Researcher: The target is the hydrogenase maturation nickel metallochaperone HypA from unclassified Acidobacteriota, possibly just one domain of it: MHELSLAAGILDIVRQHVQVSQAGRVRAVRVRVGEAAGVVPDSLDFCFDAIVIDTPFAAAFLEIDHVAGDVLQVVDVELDDAMEATA

The starting antibody Fv, with its heavy (HC) and light (LC) chains each numbered sequentially, is: VH: EVQLQQSGPGLVKPSQTLSLTCAISGDSVNSDNVAWNWIRQSPSRGLEWLGRTLILEFVINDYAVSVKSRITINPDTSKNQFSLQLNSVTPEDTAVYYCARKSRVVNPGGSAFGLAVWGQGTMVTVSS VL: QAVVTQPASVSGSPGQSITISCTGTSSDVGLFKFLSWYQQHPGKAPKLIIYEVSNRPSGISYRFSGSKSGNTASLTISGLQAEDEANYYCSSGKNRPSFGGGTKVTVL

The two are predicted to dock like this:
Amino acid sequence: MHELSLAAGILDIVRQHVQVSQAGRVRAVRVRVGEAAGVVPDSLDFCFDAIVIDTPFAAAFLEIDHVAGDVLQVVDVELDDAMEATA
Amino acid sequence: EVQLQQSGPGLVKPSQTLSLTCAISGDSVNSDNVAWNWIRQSPSRGLEWLGRTLILEFVINDYAVSVKSRITINPDTSKNQFSLQLNSVTPEDTAVYYCARKSRVVNPGGSAFGLAVWGQGTMVTVSS
Amino acid sequence: QAVVTQPASVSGSPGQSITISCTGTSSDVGLFKFLSWYQQHPGKAPKLIIYEVSNRPSGISYRFSGSKSGNTASLTISGLQAEDEANYYCSSGKNRPSFGGGTKVTVL
């Protein structure tokens, strides 16, 4: 599978679980990636960083947990302490 | 192995545009999993990240909030380089400007996870 | 203003160990691994010496080590040598680094 499409899918999952007003607080998006999933983790990480740039989720990044099997799963999302940059 | 060579004028008048170029050898500006950065350094303010460009299916740019209204970074695949333009400069933009490479993939001779390859720096003075 | 804070200077004698601190908030230093250290000699570009808190890039001496406790990251230089006299910068953030003010290391 193409890592860009997988990264887009991960971001869609995050959008479904985080209100748009909180998107700027999203930091770590924790995912499990299995050895048998046919995913290059470094490429998935890079693609996710790139696709969030022009979105409200621009501060978000992946934390990839490497596991066995054919797994690609969003585990949880970590928000910051609501430390906001002054507009 | 990967080397970055900067070029551009060292003196720019206030209100004009600062324009610099970073030529790449040993890699391609459109390489997968690589972002191309500009950073500046002044004696009083220290190191400041300005922005990055990367090529996925298309060019993606990411700019620091402090300069976002004035900055443009452009990759050029035909010349294998990337540029910095900073509009409407003031003396506060006087600094040494660096280009730098960040890769997400570990490869020989460099770190995959930080700004591991830097250009030589270009001193730019903004003065009447 | 800098997101992370470093001491202005640190000194040591040849052969000693020195430590440089880099302090921020939980969001800058404490919670995440995106903390790097750079060495800069006068007139030269910065050189990456530590990434992700404690990892050394290929070609960086074992004398350089990094660690983190709470909201403070530390760079330790063991076996201090004259060539270690330089400015050292920490940075926080994965793709949009914020740099500390730098620490001048003097070898006595």

Modeller: All structures and outcomes here are computed predictions, and none is confirmed by experiment.

Researcher: The first step is LC p.Asn95Tyr, in CDR-L3, where the asparagine hydrogen-bonds to target Asp49. What happens?

Modeller: It comes out behind in the prediction. Tyrosine lies against target Asp45, Asp49 and Phe61 and hydrogen-bonds to Asp45 and the Leu62 backbone, but LC Lys94 loses its salt bridge to Asp49. The bulky ring may be displacing its neighbour. The starting sequence remains the working design.

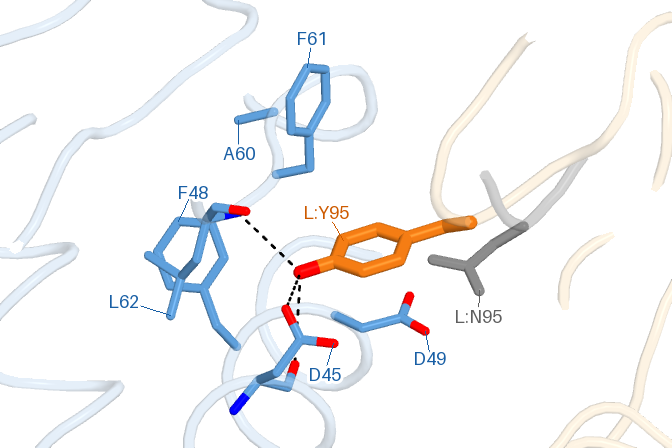
LC p.Asn95Tyr near target Asp45, Asp49, Phe61 and Leu62, with the old side chain gray, the new one orange and target residues blue. Each close-up shows one of several predicted models, with close polar atoms joined by dashes; the text counts only contacts that most of the models share.

Researcher: What about LC p.Asn95Asp, replacing the same partner of Asp49?

Modeller: It is far inferior by the score. Aspartate has nearly the same shape, but cannot donate the hydrogen bond and sets a negative charge beside target Asp49. Repulsion is the likely cause, and Asn95 stays.

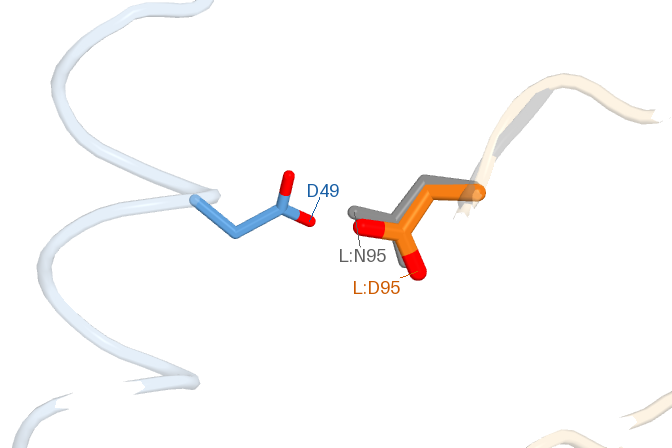
LC p.Asn95Asp beside target Asp49.

Researcher: Next is HC p.Ala35Asp, in CDR-H1. The alanine only grazes target Phe46.

Modeller: The predicted effect is strongly negative, so alanine is retained. The aspartate finds no lasting partner, while HC Asn33 loses contact with Phe46 and HC Arg104 trades target Asp42 for Asp49. An unpaired charge near an aromatic ring and an acidic surface probably unsettles the loops.

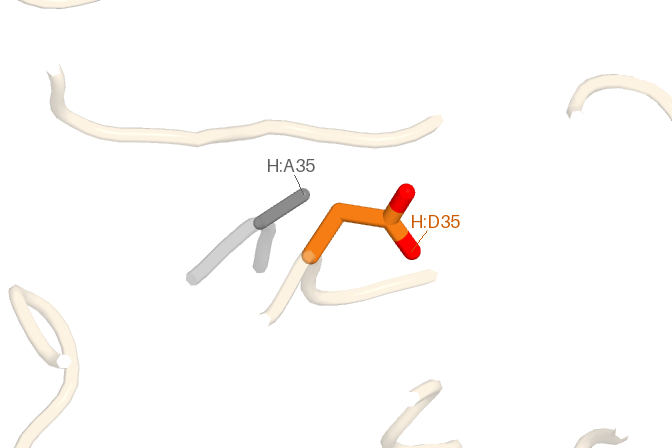
HC p.Ala35Asp, with no target residue near enough to draw.

Researcher: And LC p.Ser26Glu? That CDR-L1 serine has no persistent contact with the target.

Modeller: The prediction is essentially unchanged. Glutamate makes no lasting contact either, though LC Phe32 slips away from target Glu78. The position probably faces solvent, where a charge is easily tolerated. The working design keeps serine.

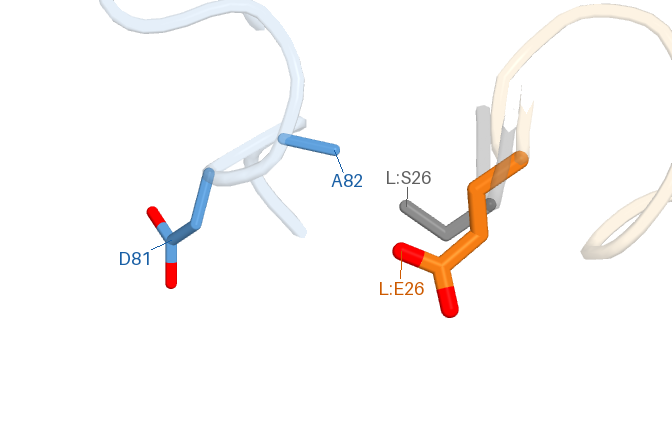
LC p.Ser26Glu near target Asp81 and Ala82.

Researcher: In the same loop, LC Phe32 rests against target Arg27, Phe61 and Glu78. How does LC p.Phe32Trp fare?

Modeller: It is superior by the score and enters the working design. Tryptophan keeps those contacts and adds target Ala28, while HC Asn33 settles against Ser43 and LC Lys94 leaves Phe61. A ring with a polar NH may suit this mix of aromatic and charged neighbours, though that is an inference.

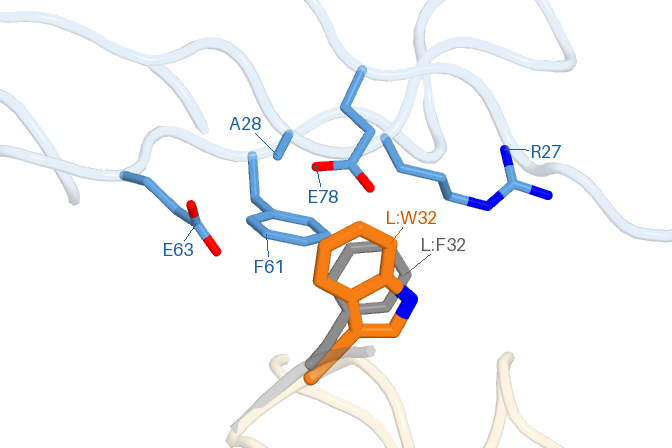
LC p.Phe32Trp among target Arg27, Ala28, Phe61, Glu63 and Glu78.

Researcher: Then comes LC p.Lys94Ser, in CDR-L3. The lysine forms salt bridges with target Asp45 and Asp49.

Modeller: That falls far behind in the prediction, and lysine stays. The model cannot place the complex reliably, so there are no new contacts to describe. Serine is short and uncharged, which suggests that the lysine's link to these aspartates, on one face of a helix, anchors the binder.

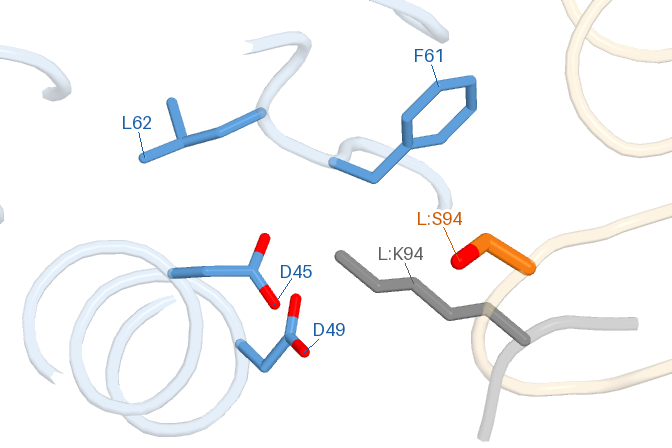
LC p.Lys94Ser with target Asp45, Asp49, Phe61 and Leu62.

Researcher: What does HC p.Phe113Lys do? This CDR-H3 phenylalanine has no stable contact with the target.

Modeller: Its predicted effect is negative. Lysine gains a salt bridge to target Asp42, while HC Asn33 loses some contact with Ser43. The phenylalanine may support the loop from within the antibody, a role an exposed ion pair would not replace. It stays in the working design.

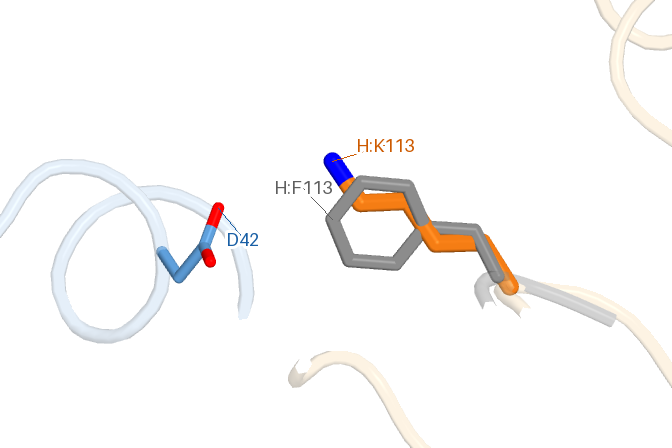
HC p.Phe113Lys near target Asp42.

Researcher: In CDR-H2, HC Asn61 brushes target Ile53 and Asp54. What about HC p.Asn61Gln?

Modeller: The variant is inferior by the score and is dropped. Glutamine still skims Ile53 but no longer Asp54. Such faint contacts do not explain the result.

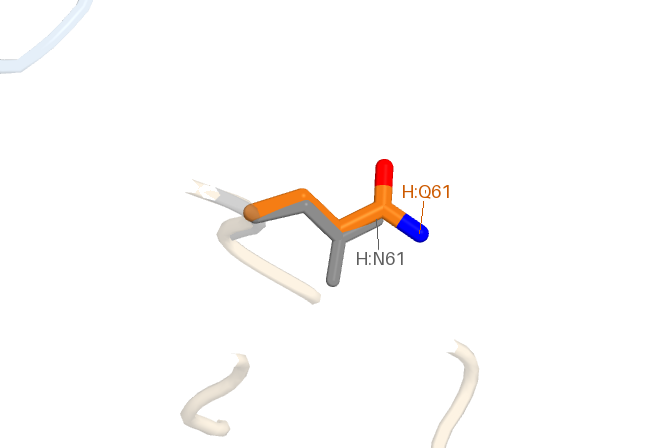
HC p.Asn61Gln, with no target residue within drawing range.

Researcher: Back in CDR-L3, LC p.Asn95Lys replaces the asparagine that hydrogen-bonds to target Asp49.

Modeller: It comes out behind the working design. Lysine forms a salt bridge with Asp49 and hydrogen-bonds to the backbone of target Ala58 and Ala60. Elsewhere, HC Lys68 pairs with Asp54, but HC Leu56 loses Cys47. With tyrosine, aspartate and lysine all trailing, this site seems to prefer a small, neutral hydrogen-bond donor, and Asn95 remains.

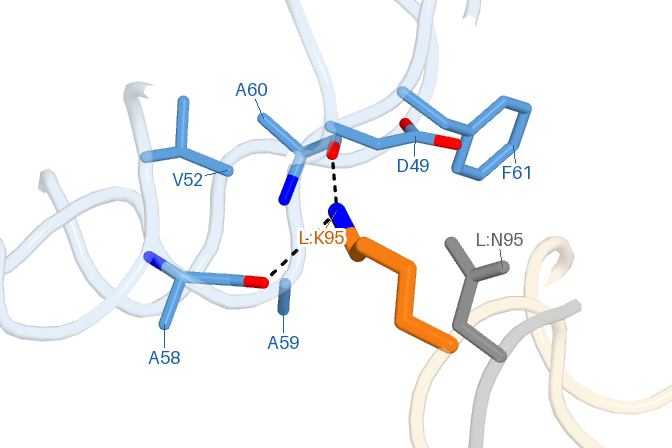
LC p.Asn95Lys near target Asp49, Ala58, Ala60 and Phe61.

Researcher: Now LC p.Trp32His. The tryptophan touches target Arg27, Ala28, Phe61 and Glu78.

Modeller: The two are about level by the score, so tryptophan stays. Histidine holds only Phe61, while LC Leu31 takes up contact with Arg27 and HC Lys68 pairs with Asp54. Those gains may compensate, and histidine also has a ring NH. Broad coverage from this position appears unnecessary.

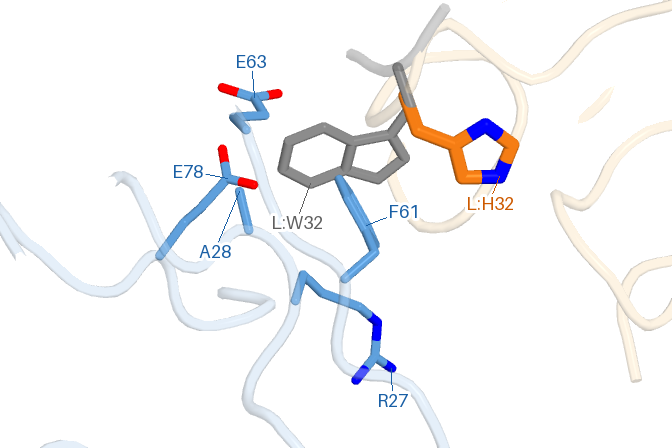
LC p.Trp32His among target Arg27, Ala28, Phe61, Glu63 and Glu78.

Researcher: HC Asn33, in CDR-H1, hydrogen-bonds to target Ser43 and lies against Phe46. How does HC p.Asn33Trp compare?

Modeller: The predicted effect is negative. Tryptophan spreads over target Val40, Asp42, Ser43 and Phe46, but the hydrogen bond disappears and HC Leu56 loses Cys47. A compact polar group probably fits better here than a wide ring, and asparagine is kept.

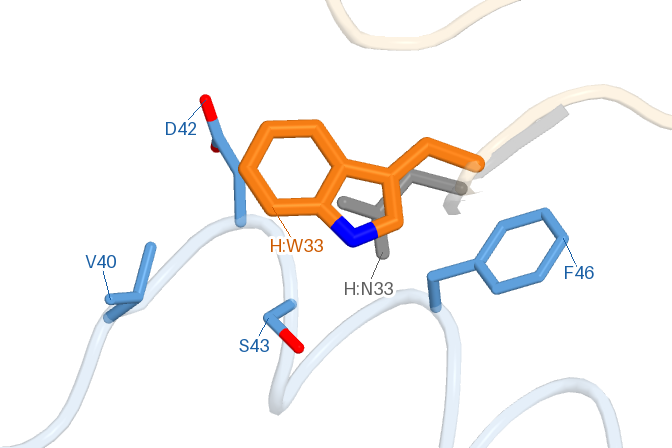
HC p.Asn33Trp against target Val40, Asp42, Ser43 and Phe46.

Researcher: And HC p.Leu56Arg, in CDR-H2? The leucine nestles against target Leu4, Phe46 and Cys47.

Modeller: Arginine is inferior by the score, so leucine stays. The new side chain pairs with target Glu3, hydrogen-bonds to Ser43 and still touches Cys47, but gives up Leu4 and Phe46. HC Asn33 also loses its bond to Ser43. The polar gains probably cannot repay uncovering this hydrophobic patch.

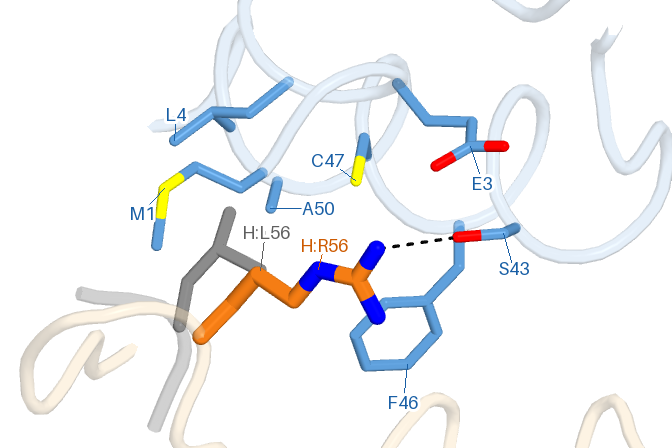
HC p.Leu56Arg near target Glu3, Leu4, Ser43, Phe46 and Cys47.

Researcher: In the working design, HC Arg104 of CDR-H3 forms salt bridges with target Asp45 and Asp49 and touches Phe46. What follows from HC p.Arg104Asn?

Modeller: It comes out ahead in the prediction and is carried forward. Asparagine hydrogen-bonds to both aspartates and keeps the Phe46 contact. LC Lys94 already pairs with those acids, so a second positive charge may be redundant. A shorter side chain may also cost less to hold in place.

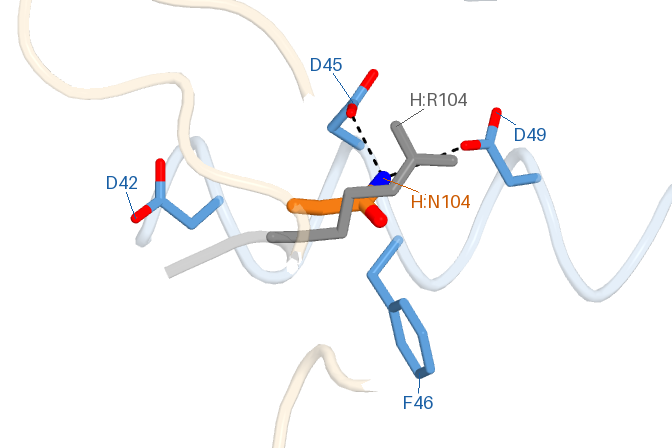
HC p.Arg104Asn with target Asp42, Asp45, Phe46 and Asp49.

Researcher: This step combines HC p.Ala35Thr and HC p.Arg52Ala. Ala35 grazes target Phe46, and Arg52, in CDR-H2, lightly touches Asp49 and Ile53.

Modeller: Together they are far inferior by the score, and neither is kept. Thr35 presses against Phe46, Ala52 makes no lasting contact, and HC Leu56 and Glu57 reach target Met1. Crowding at 35 or lost support from the arginine could be responsible, but the pair does not separate these possibilities.

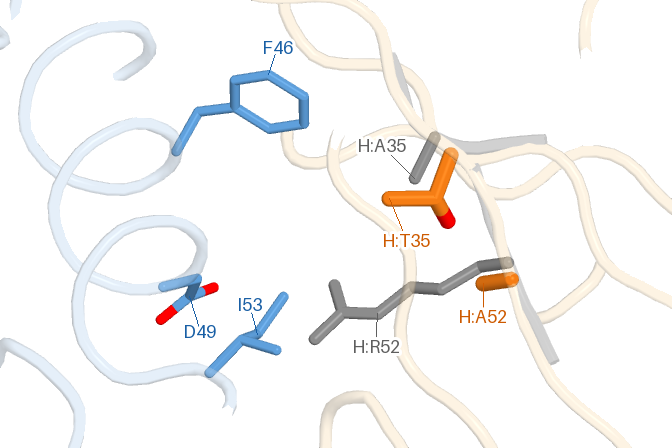
HC p.Ala35Thr and HC p.Arg52Ala near target Phe46, Asp49 and Ile53.

Researcher: What about HC p.Val34Thr together with LC p.Lys33Arg? The CDR-H1 valine skims target Phe46, and the CDR-L1 lysine rests against Glu63.

Modeller: The predicted effect is positive, and both join the working design. Thr34 still only skims Phe46. Arg33 forms a salt bridge with Glu63 and lies against Phe61, while HC Lys68 pairs with Asp54. Arginine's flat, charged tip plausibly suits an acid beside an aromatic ring, but neither edit can be credited alone.

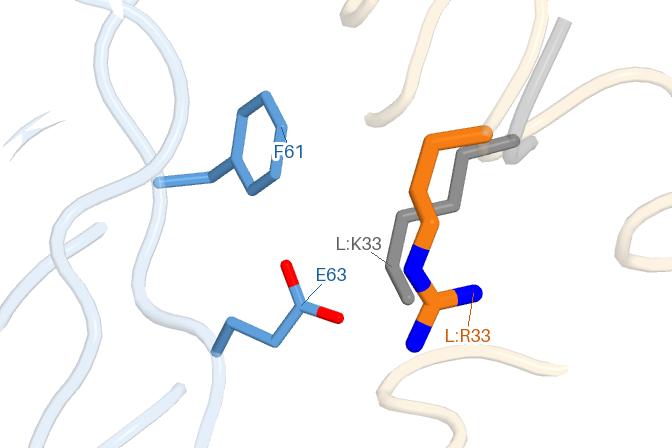
LC p.Lys33Arg with target Phe61 and Glu63.

Researcher: Which design is best overall?

Modeller: The one carrying HC p.Val34Thr, HC p.Arg104Asn, LC p.Phe32Trp and LC p.Lys33Arg. It is far superior to the start by the score, and its predicted interface is confident: VH: EVQLQQSGPGLVKPSQTLSLTCAISGDSVNSDNTAWNWIRQSPSRGLEWLGRTLILEFVINDYAVSVKSRITINPDTSKNQFSLQLNSVTPEDTAVYYCARKSNVVNPGGSAFGLAVWGQGTMVTVSS VL: QAVVTQPASVSGSPGQSITISCTGTSSDVGLWRFLSWYQQHPGKAPKLIIYEVSNRPSGISYRFSGSKSGNTASLTISGLQAEDEANYYCSSGKNRPSFGGGTKVTVL

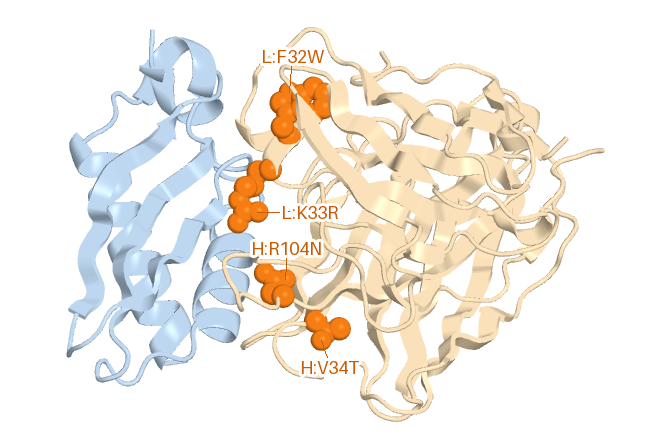
The whole final complex, with the target pale blue, the binder pale orange and side chains that differ from the start as orange spheres.

Researcher: What does this target want from a binder?

Modeller: The predictions favor a long positive side chain at LC 94 for target Asp45 and Asp49, flanked by small neutral donors, the asparagines at LC 95 and HC 104. They also favor hydrophobic cover for target Phe46 and Cys47, supplied by HC Leu56 with help from Leu54, and a compact donor at HC 33 for Ser43.

On the target's strands, Phe61 is met by LC Phe34 and Arg33, with the arginine also pairing with Glu63. Tryptophan or histidine does well at LC 32, although Trp32 is not among the final model's main contacts. Around the rim, that model has HC Val106 against target Pro41 and Ile64, HC Lys68 paired with Asp54, and LC Asp28 paired with Arg27, none of them probed by an edit.

The predictions argue against acids at LC 95 or HC 35, large rings at LC 95 or HC 33, and shortening LC Lys94 to serine. Even on this acidic surface, adding positive charge at LC 95, HC 56 or HC 113 is disfavored, so a new salt bridge should not come at the expense of a side chain that already fits.